The target was a bacterial polymerase beta nucleotidyltransferase domain-containing protein, with this sequence: MFLTKEKVQILNAVFARISKDDCIVFLFGSHATGETVRGSDVDIGILSRSAISAKDFVEIEEDVNNNTAGLKKIDLVDFSTVSKKIRQEALKEIKIWHEGKNCRGLLRNLKRA

The binder was a nanobody of 125 residues, which started as: QVQLVESGGGSVQAGGSLRLSCVASGDTDRVYTVGWFRQAPGKEREGVAALDLVSGRTYYADSVKGRFTVSLDNAKNTVYLQMNSLKPEDTALYYCAASEDDDEDFFDNTDDLYWGQGTQVTVSA

Modelled complex:
């Protein structure tokens, strides 16, 4: 299957506010590891070269959760602002959905910091 | 890795129609742009139609705009090219192509595309 409607809706919501060249979007948590249970939240990480304003982040989160057809919640996380402990655990196994051309090495640098 | 297999080519008289199909398999959930190229004998390969799978935007060469339509049936993993009002100038080997990149330069940046083997379209006067 090509991109799902859910994935398309999430990516469109992000790209409406953040240049696709300047961000990475990835799946993490149980949906990335394949350890899903019924009703599990879908954990989506965003890592941007530039800081994401609180306004933009809230708008992305609203668009994602208002436009998805499923009952499961989409948990959006700005990985430029998470603690080292959360980041180290979450980044152990991820599925990259999008990596902007200006983001080479950005994720690797985050894992080190 | 993405594999692409074209079908639907053939011979048709000018003014006729054909629909090309391209069935995709493999890591298709990583494909962000799909489209069609063509190569006539003695000419360079040229972009014909493309579909950005995230935005839904379509792109067409000027020579086919208004006559050709690119589309997707995601349930069948199939990309289509509907070709109407065919002209002898449309005679070419048609290729399906796919990109894991969401770059706007699909027609110009062909180095990292996945390619099908091609299907022949012949339009007689």

Residues are numbered sequentially along each chain, without an antibody numbering scheme. Every structure and every effect on binding here came from prediction, and none from a laboratory test.

Let's begin with the site. The target's Phe2 sat among binder residues from CDR1, CDR2 and the framework. Next to it, the binder's Tyr32 and Val54 covered a hydrophobic surface formed by target Leu3, Leu11 and Phe15. In CDR3, Asp102 reached target Lys20 and His98. Each variant was made from the best design so far, the working design, and compared with it.

## Variant 1: positions 52 and 101

With Asp52→Tyr/Asp101→Arg introduced, the predicted verdict for binding was improvement. Neither position, in CDR2 and CDR3 respectively, touched the target consistently before or after. Nearby, though, the binder's Asp102 and Glu104 gained salt bridges to target Lys20, while Asp102 gave up its hydrogen bond to target His98. The benefit may have come from a repositioned CDR3, but neither mutation could be credited alone. Both entered the working design.

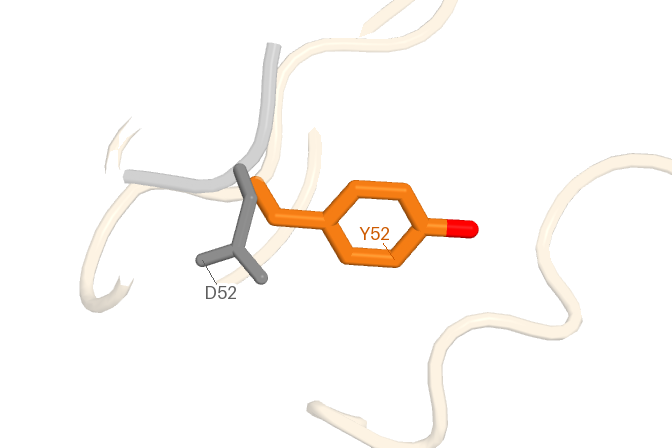
Asp52→Tyr is shown with no target residue near enough to draw; throughout the close-ups, old side chains are gray, new ones orange and target residues blue. Here and below, any dashes link polar atoms that lie close in one sampled model; only those that persist from model to model count as bonds in the text.

## Variant 2: positions 32 and 34

Binding was evaluated for Tyr32→Phe/Val34→Trp, which hurt it badly in the prediction. In CDR1, Tyr32 had lain against target Leu3 and Leu11 and hydrogen-bonded to the backbone of target Trp97, while Val34 touched target Phe2. The variant could not be placed reliably. The missing hydroxyl, crowding by tryptophan, or both could have been responsible.

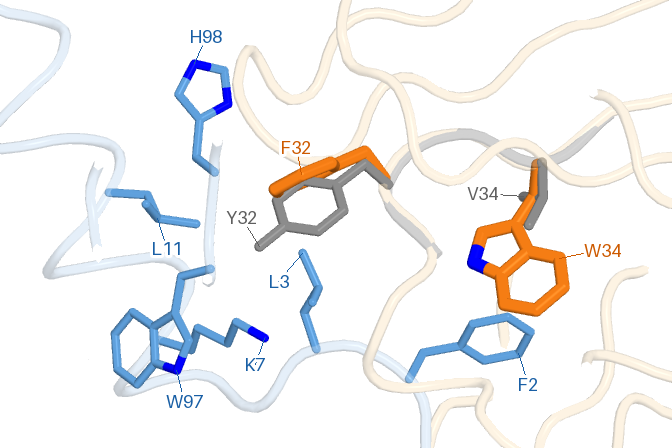
Tyr32→Phe/Val34→Trp is overlaid on the earlier pose, with target Phe2, Leu3, Leu11 and Trp97.

## Variant 3: positions 103 and 111

For Asp103→Tyr/Asp111→Glu, predicted binding was higher. In CDR3, Asp103 had sat close to another negative charge, target Asp21. Tyrosine instead hydrogen-bonded to the backbone of target Glu99 and rested against target Gly100 and Lys101. Position 111 made no lasting contact in either form.

Trading repulsion for a fitting surface plausibly outweighed losses elsewhere, including a salt bridge from binder Asp29 to target Lys95. The mutations were not separated here, and both were carried forward.

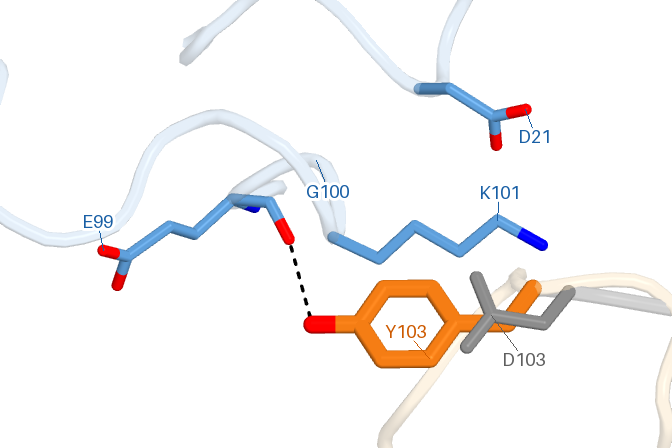
Asp103→Tyr is shown with target Asp21, Glu99, Gly100 and Lys101.

## Variant 4: positions 32 and 54

Per the model, Tyr32→Phe/Val54→Ile probably caused a severe loss of target recognition. Phenylalanine kept its ring against target Leu3 and Leu11 but lacked tyrosine's hydrogen bonds, which by now involved target Lys7 as well as Trp97. In CDR2, Ile54 reached target Leu3 and Val8 and kept the backbone hydrogen bond to target Asn12, but no longer nestled against that residue. The added hydrophobic contact apparently did not compensate for these losses.

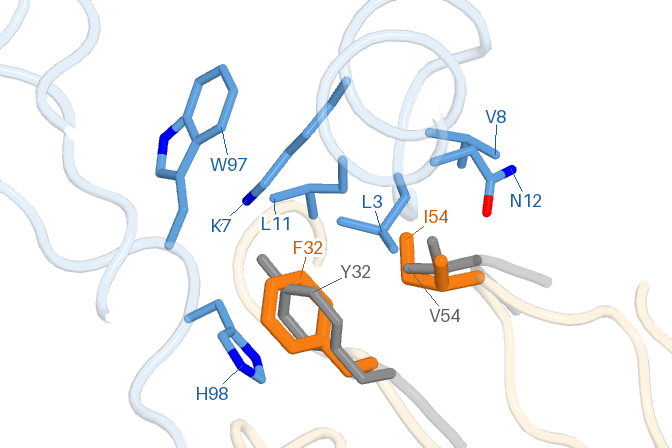
Tyr32→Phe/Val54→Ile is shown with target Leu3, Lys7, Val8, Leu11, Asn12 and Trp97.

## Variant 5: position 103

Here Tyr103→Ser lowered predicted binding sharply. Serine made no sustained contact, abandoning target Glu99, Gly100 and Lys101. Like tyrosine, it is uncharged and carries a hydroxyl, so avoiding repulsion from target Asp21 was evidently not enough. The ring's reach and surface seemed to matter.

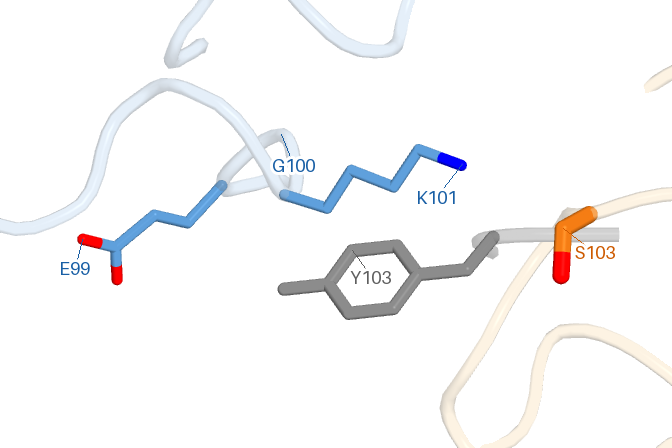
Tyr103→Ser is shown with target Glu99, Gly100 and Lys101.

## Variant 6: positions 28 and 103

With Thr28→Val/Tyr103→His introduced, the computed verdict was impaired binding. In CDR1, valine touched target Met1 and Phe2 but could not supply threonine's hydrogen bond to the Met1 backbone. Histidine preserved the hydrogen bond to target Glu99 and the contact with Lys101, but lost Gly100. Each mutation gave something up, so the cost could not be assigned to one.

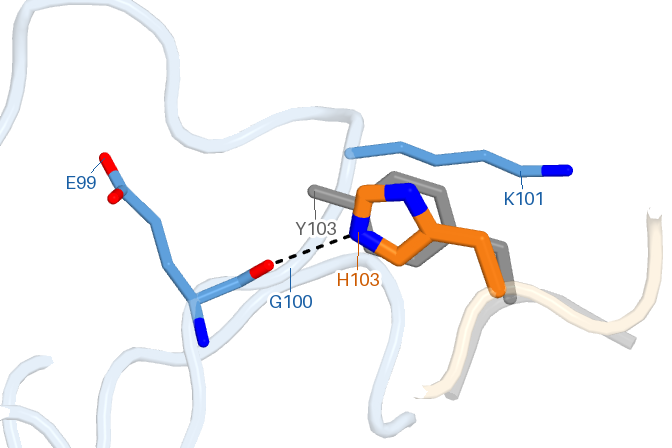
Tyr103→His is shown with target Glu99, Gly100 and Lys101.

## Variant 7: positions 29 and 54

Binding was modelled for Asp29→Asn/Val54→Ser, which hurt it greatly. In CDR1, Asp29 had made a backbone-to-backbone hydrogen bond with target Met1, while Val54 had lain against target Leu11, Asn12 and Phe15. No dependable arrangement of the complex emerged. A small polar serine would be a poor cover for that greasy patch, though this pair alone could not establish the cause.

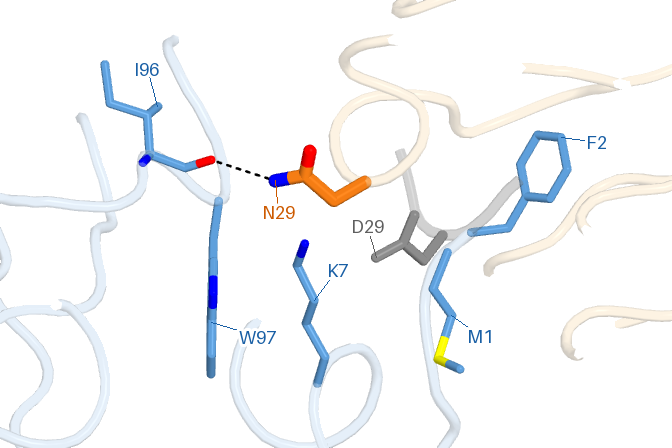
Asp29→Asn is shown with target Met1, Phe2, Lys7, Ile96 and Trp97.

## Variant 8: positions 29 and 104

For Asp29→Thr/Glu104→Tyr, predicted binding was much lower, and the binder's position became uncertain. Tyrosine could not reproduce Glu104's salt bridge to target Lys20. Threonine, which branches close to the backbone, might also have disturbed the stretch of CDR1 that paired with target Met1.

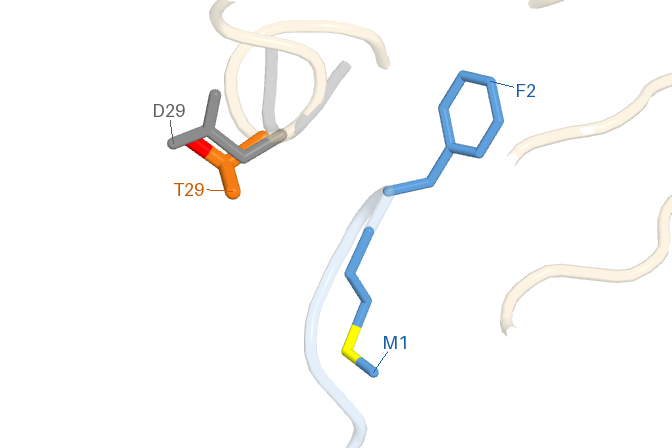
Asp29→Thr is shown with target Met1 and Phe2.

## Variant 9: position 54

Per the model, Val54→Leu probably impaired recognition. Leucine still touched target Leu11 and Phe15 and kept the backbone hydrogen bond to target Asn12, but exchanged its close fit against Asn12 for contact with target Val8. Farther away, binder Tyr32 lost its hydrogen bond to target Lys7, and binder Asp102 lost its salt bridge to target Lys20 while engaging His98. The longer side chain may have nudged the whole binder.

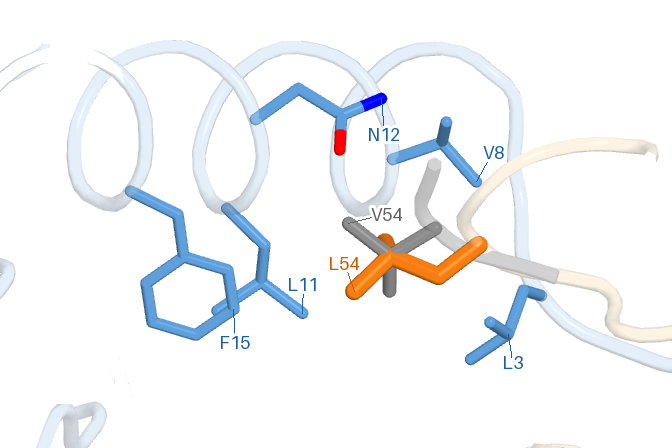
Val54→Leu is shown with target Val8, Leu11, Asn12 and Phe15.

## Variant 10: positions 32 and 53

Here Tyr32→Thr/Leu53→Phe lowered modelled binding steeply, leaving no trustworthy placement. Threonine was probably too short to cover target Leu3 and Leu11 while reaching Lys7 and Trp97. In CDR2, Leu53 had touched target Phe2, where a bulkier ring might have caused crowding. Either mutation could have been at fault.

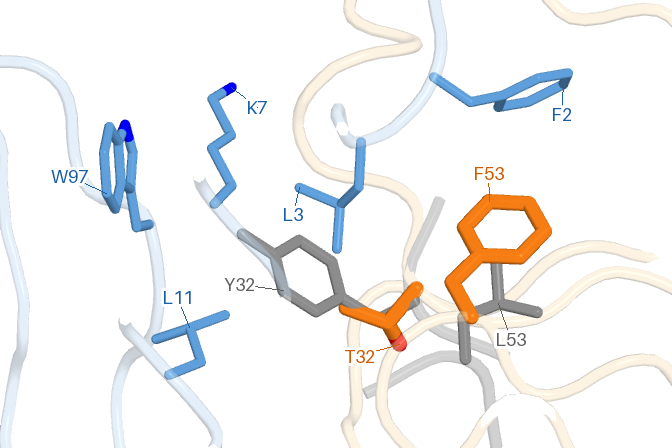
Tyr32→Thr/Leu53→Phe is shown with target Phe2, Leu3, Lys7, Leu11 and Trp97.

## Variant 11: positions 102 and 104

With Asp102→Asn/Glu104→Trp introduced, the predicted verdict was a major impairment of binding. The original CDR3 residues had each leaned against target Lys20 and formed a salt bridge with it. The variant had no well-defined binding mode, plausibly because that lysine had lost its acidic partners, although tryptophan's bulk could have contributed.

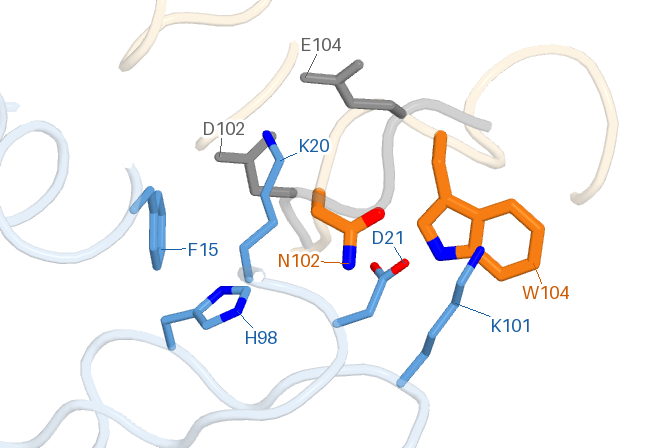
Asp102→Asn/Glu104→Trp is overlaid on the earlier pose, with target Phe15, Lys20, Asp21, His98 and Lys101.

## Variant 12: position 29

Binding was computed for Asp29→Leu, which hurt it severely and left the complex poorly defined. Asp29's hydrogen bond to target Met1 used only backbone atoms, which leucine also has, so the contacts did not explain this. Perhaps a compact polar side chain helped CDR1 hold its shape.

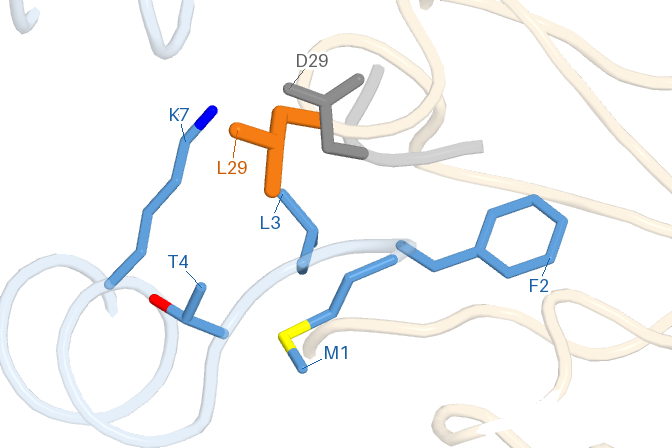
Asp29→Leu is shown with target Met1, Phe2, Leu3, Thr4 and Lys7.

## Variant 13: position 54

For Val54→Asp, predicted binding was far lower, with no credible docking of the binder. Keeping valine's place against target Leu11 and Phe15 would have meant stripping water from a charged group beside side chains unable to replace it. That penalty was a likely explanation.

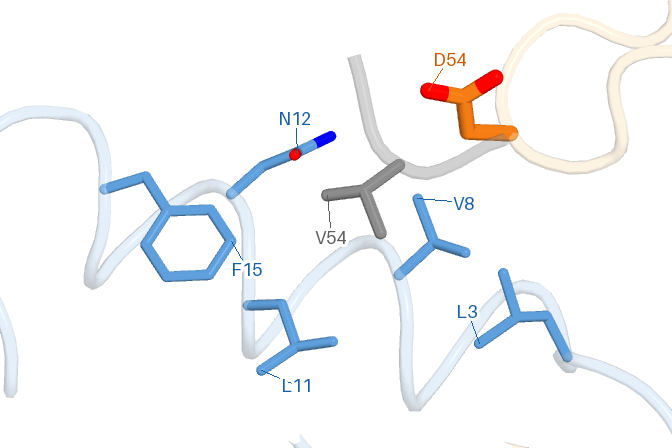
Val54→Asp is shown with target Leu11, Asn12 and Phe15.

## Variant 14: position 29

Per the model, Asp29→Asn probably left recognition about the same, and it was not adopted. Asparagine kept the backbone pairing with target Met1 and added a backbone hydrogen bond to target Lys7. Negative charge therefore seemed dispensable here when shape and polarity were preserved. This also pointed to Val54→Ser as the likelier problem in variant 7.

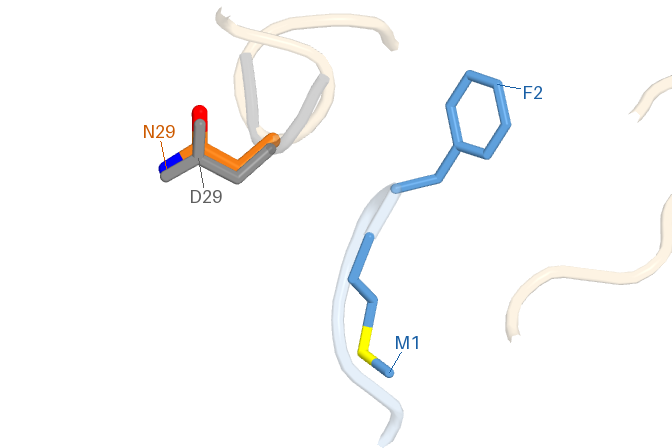
Asp29→Asn is shown with target Met1 and Phe2.

## Variant 15: positions 32 and 54

Here Tyr32→Phe/Val54→Met lowered expected binding substantially. Phe32 touched only target Leu3 and Leu11, without tyrosine's hydrogen bonds. Met54 spread across target Leu3, Val8, Leu11 and Phe15 but let go of Asn12. Binder Tyr103 also shifted from target Glu99 and Gly100 toward Lys20 and Asp21. As in variant 4, polar contacts had given way to hydrophobic ones, with neither mutation isolated.

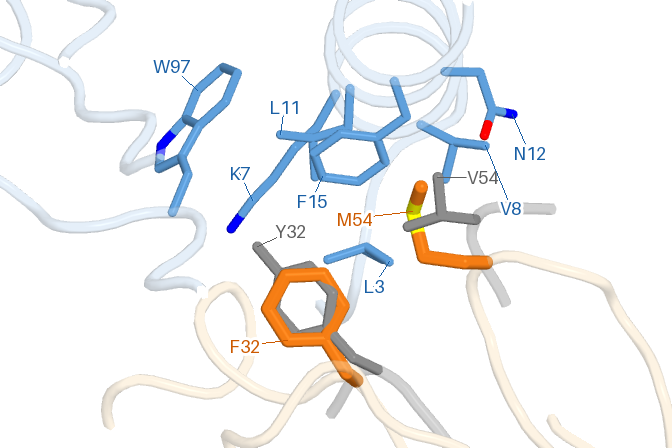
Tyr32→Phe/Val54→Met is shown with target Leu3, Lys7, Leu11, Asn12, Phe15 and Trp97.

## Variant 16: position 102

With Asp102→Val introduced, the modelled verdict was greatly impaired binding. Valine left target Lys20 and settled against target His98. Binder Glu104 lost its own salt bridge to Lys20, and binder Tyr103 lost its hold on target Glu99 and Gly100. Asp102 thus appeared to help position its CDR3 neighbors as well as pairing with the lysine.

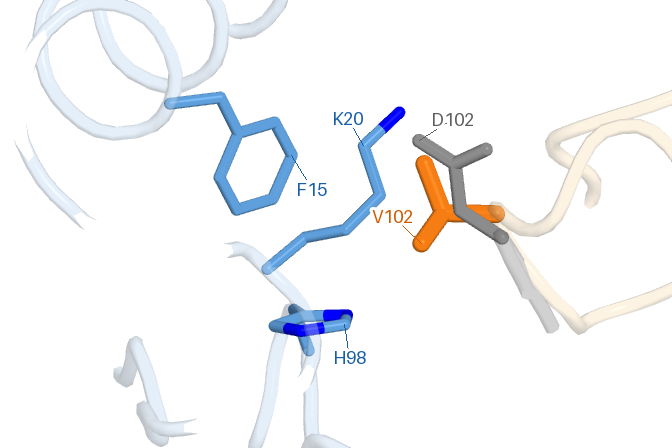
Asp102→Val is shown with target Phe15, Lys20 and His98.

## Variant 17: position 33

Binding was evaluated for Thr33→Val, which was predicted to help it. Neither side chain at this CDR1 position stayed in touch with the target, though binder Asp102 regained a backbone hydrogen bond to target Lys20. The contacts offered little explanation. Swapping a hydroxyl for a methyl may have steadied the binder next to Tyr32. The mutation joined the working design.

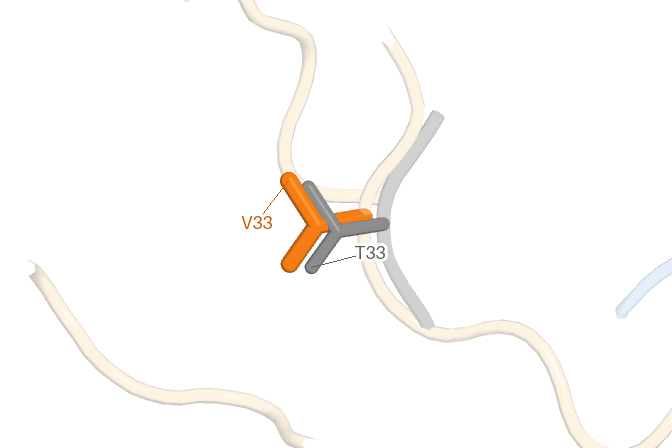
Thr33→Val is shown with no target residue near enough to draw.

## Variant 18: position 32

For Tyr32→Ser, predicted binding was drastically lower, and the binder found no convincing orientation. Serine retained a hydroxyl but lacked the ring that had covered target Leu3 and Leu11 and carried that group toward target Lys7 and Trp97. A hydroxyl without that reach and surface was apparently insufficient.

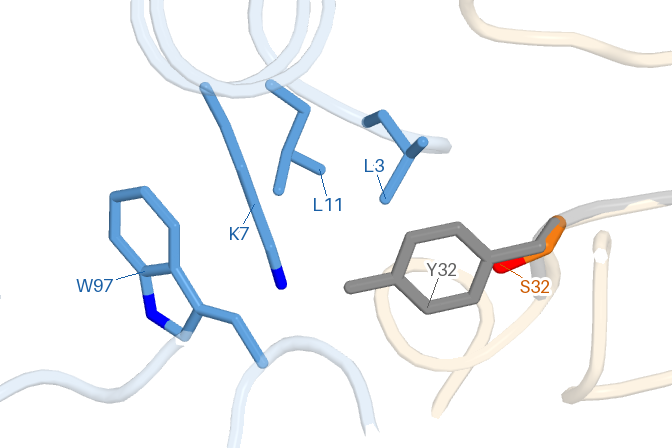
Tyr32→Ser is overlaid on the earlier pose, with target Leu3, Lys7, Leu11 and Trp97.

## The final design and the target's preferences

The best design overall was variant 17, carrying Thr33→Val/Asp52→Tyr/Asp101→Arg/Asp103→Tyr/Asp111→Glu. Its interface was modelled with confidence, and its predicted binding was far better than the starting design's.

Its sequence was: QVQLVESGGGSVQAGGSLRLSCVASGDTDRVYVVGWFRQAPGKEREGVAALYLVSGRTYYADSVKGRFTVSLDNAKNTVYLQMNSLKPEDTALYYCAASERDYEDFFDNTEDLYWGQGTQVTVSA

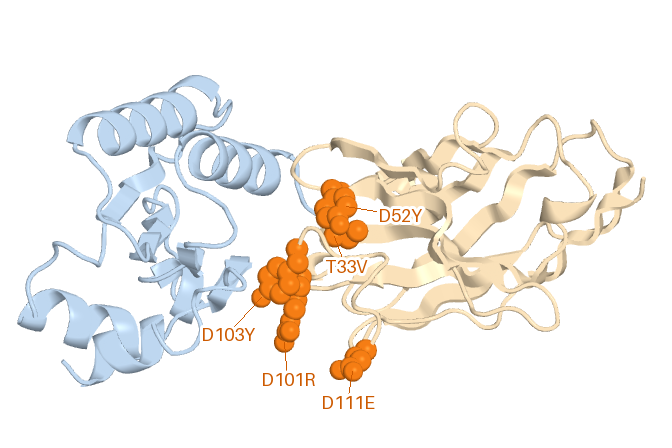
The whole final complex is shown with the target pale blue, the binder pale orange and side chains that differ from the start as orange spheres.

So what did this target want? At its N-terminus, the predictions favored enclosing Phe2 with binder Ala24, Thr28, Val31, Val34, Leu53, Leu72 and Asn74. Binder Thr28, Asp29, Asn74 and Asn77 hydrogen-bonded to the target's backbone there. Position 29 accepted aspartate or asparagine, but not leucine.

On the hydrophobic surface, the predictions favored tyrosine at binder position 32, combining a ring with a far-reaching hydroxyl, although phenylalanine was never tried alone. At position 54 they favored compact, nonpolar valine.

In CDR3, they favored acidic residues at 102 and 104 around target Lys20, with the firmer evidence for 102. Between them, tyrosine at 103 suited target Glu99 through Lys101. Away from the contacts, Val33 was favored, while Tyr52, Arg101 and Glu111 were supported only in combinations.

The predictions argued against shrinking the tyrosines at 32 or 103, putting a longer or charged side chain at 54, and taking away Lys20's acidic partners. They also cautioned against extra hydrophobic contact at the expense of well-placed hydrogen bonds and salt bridges.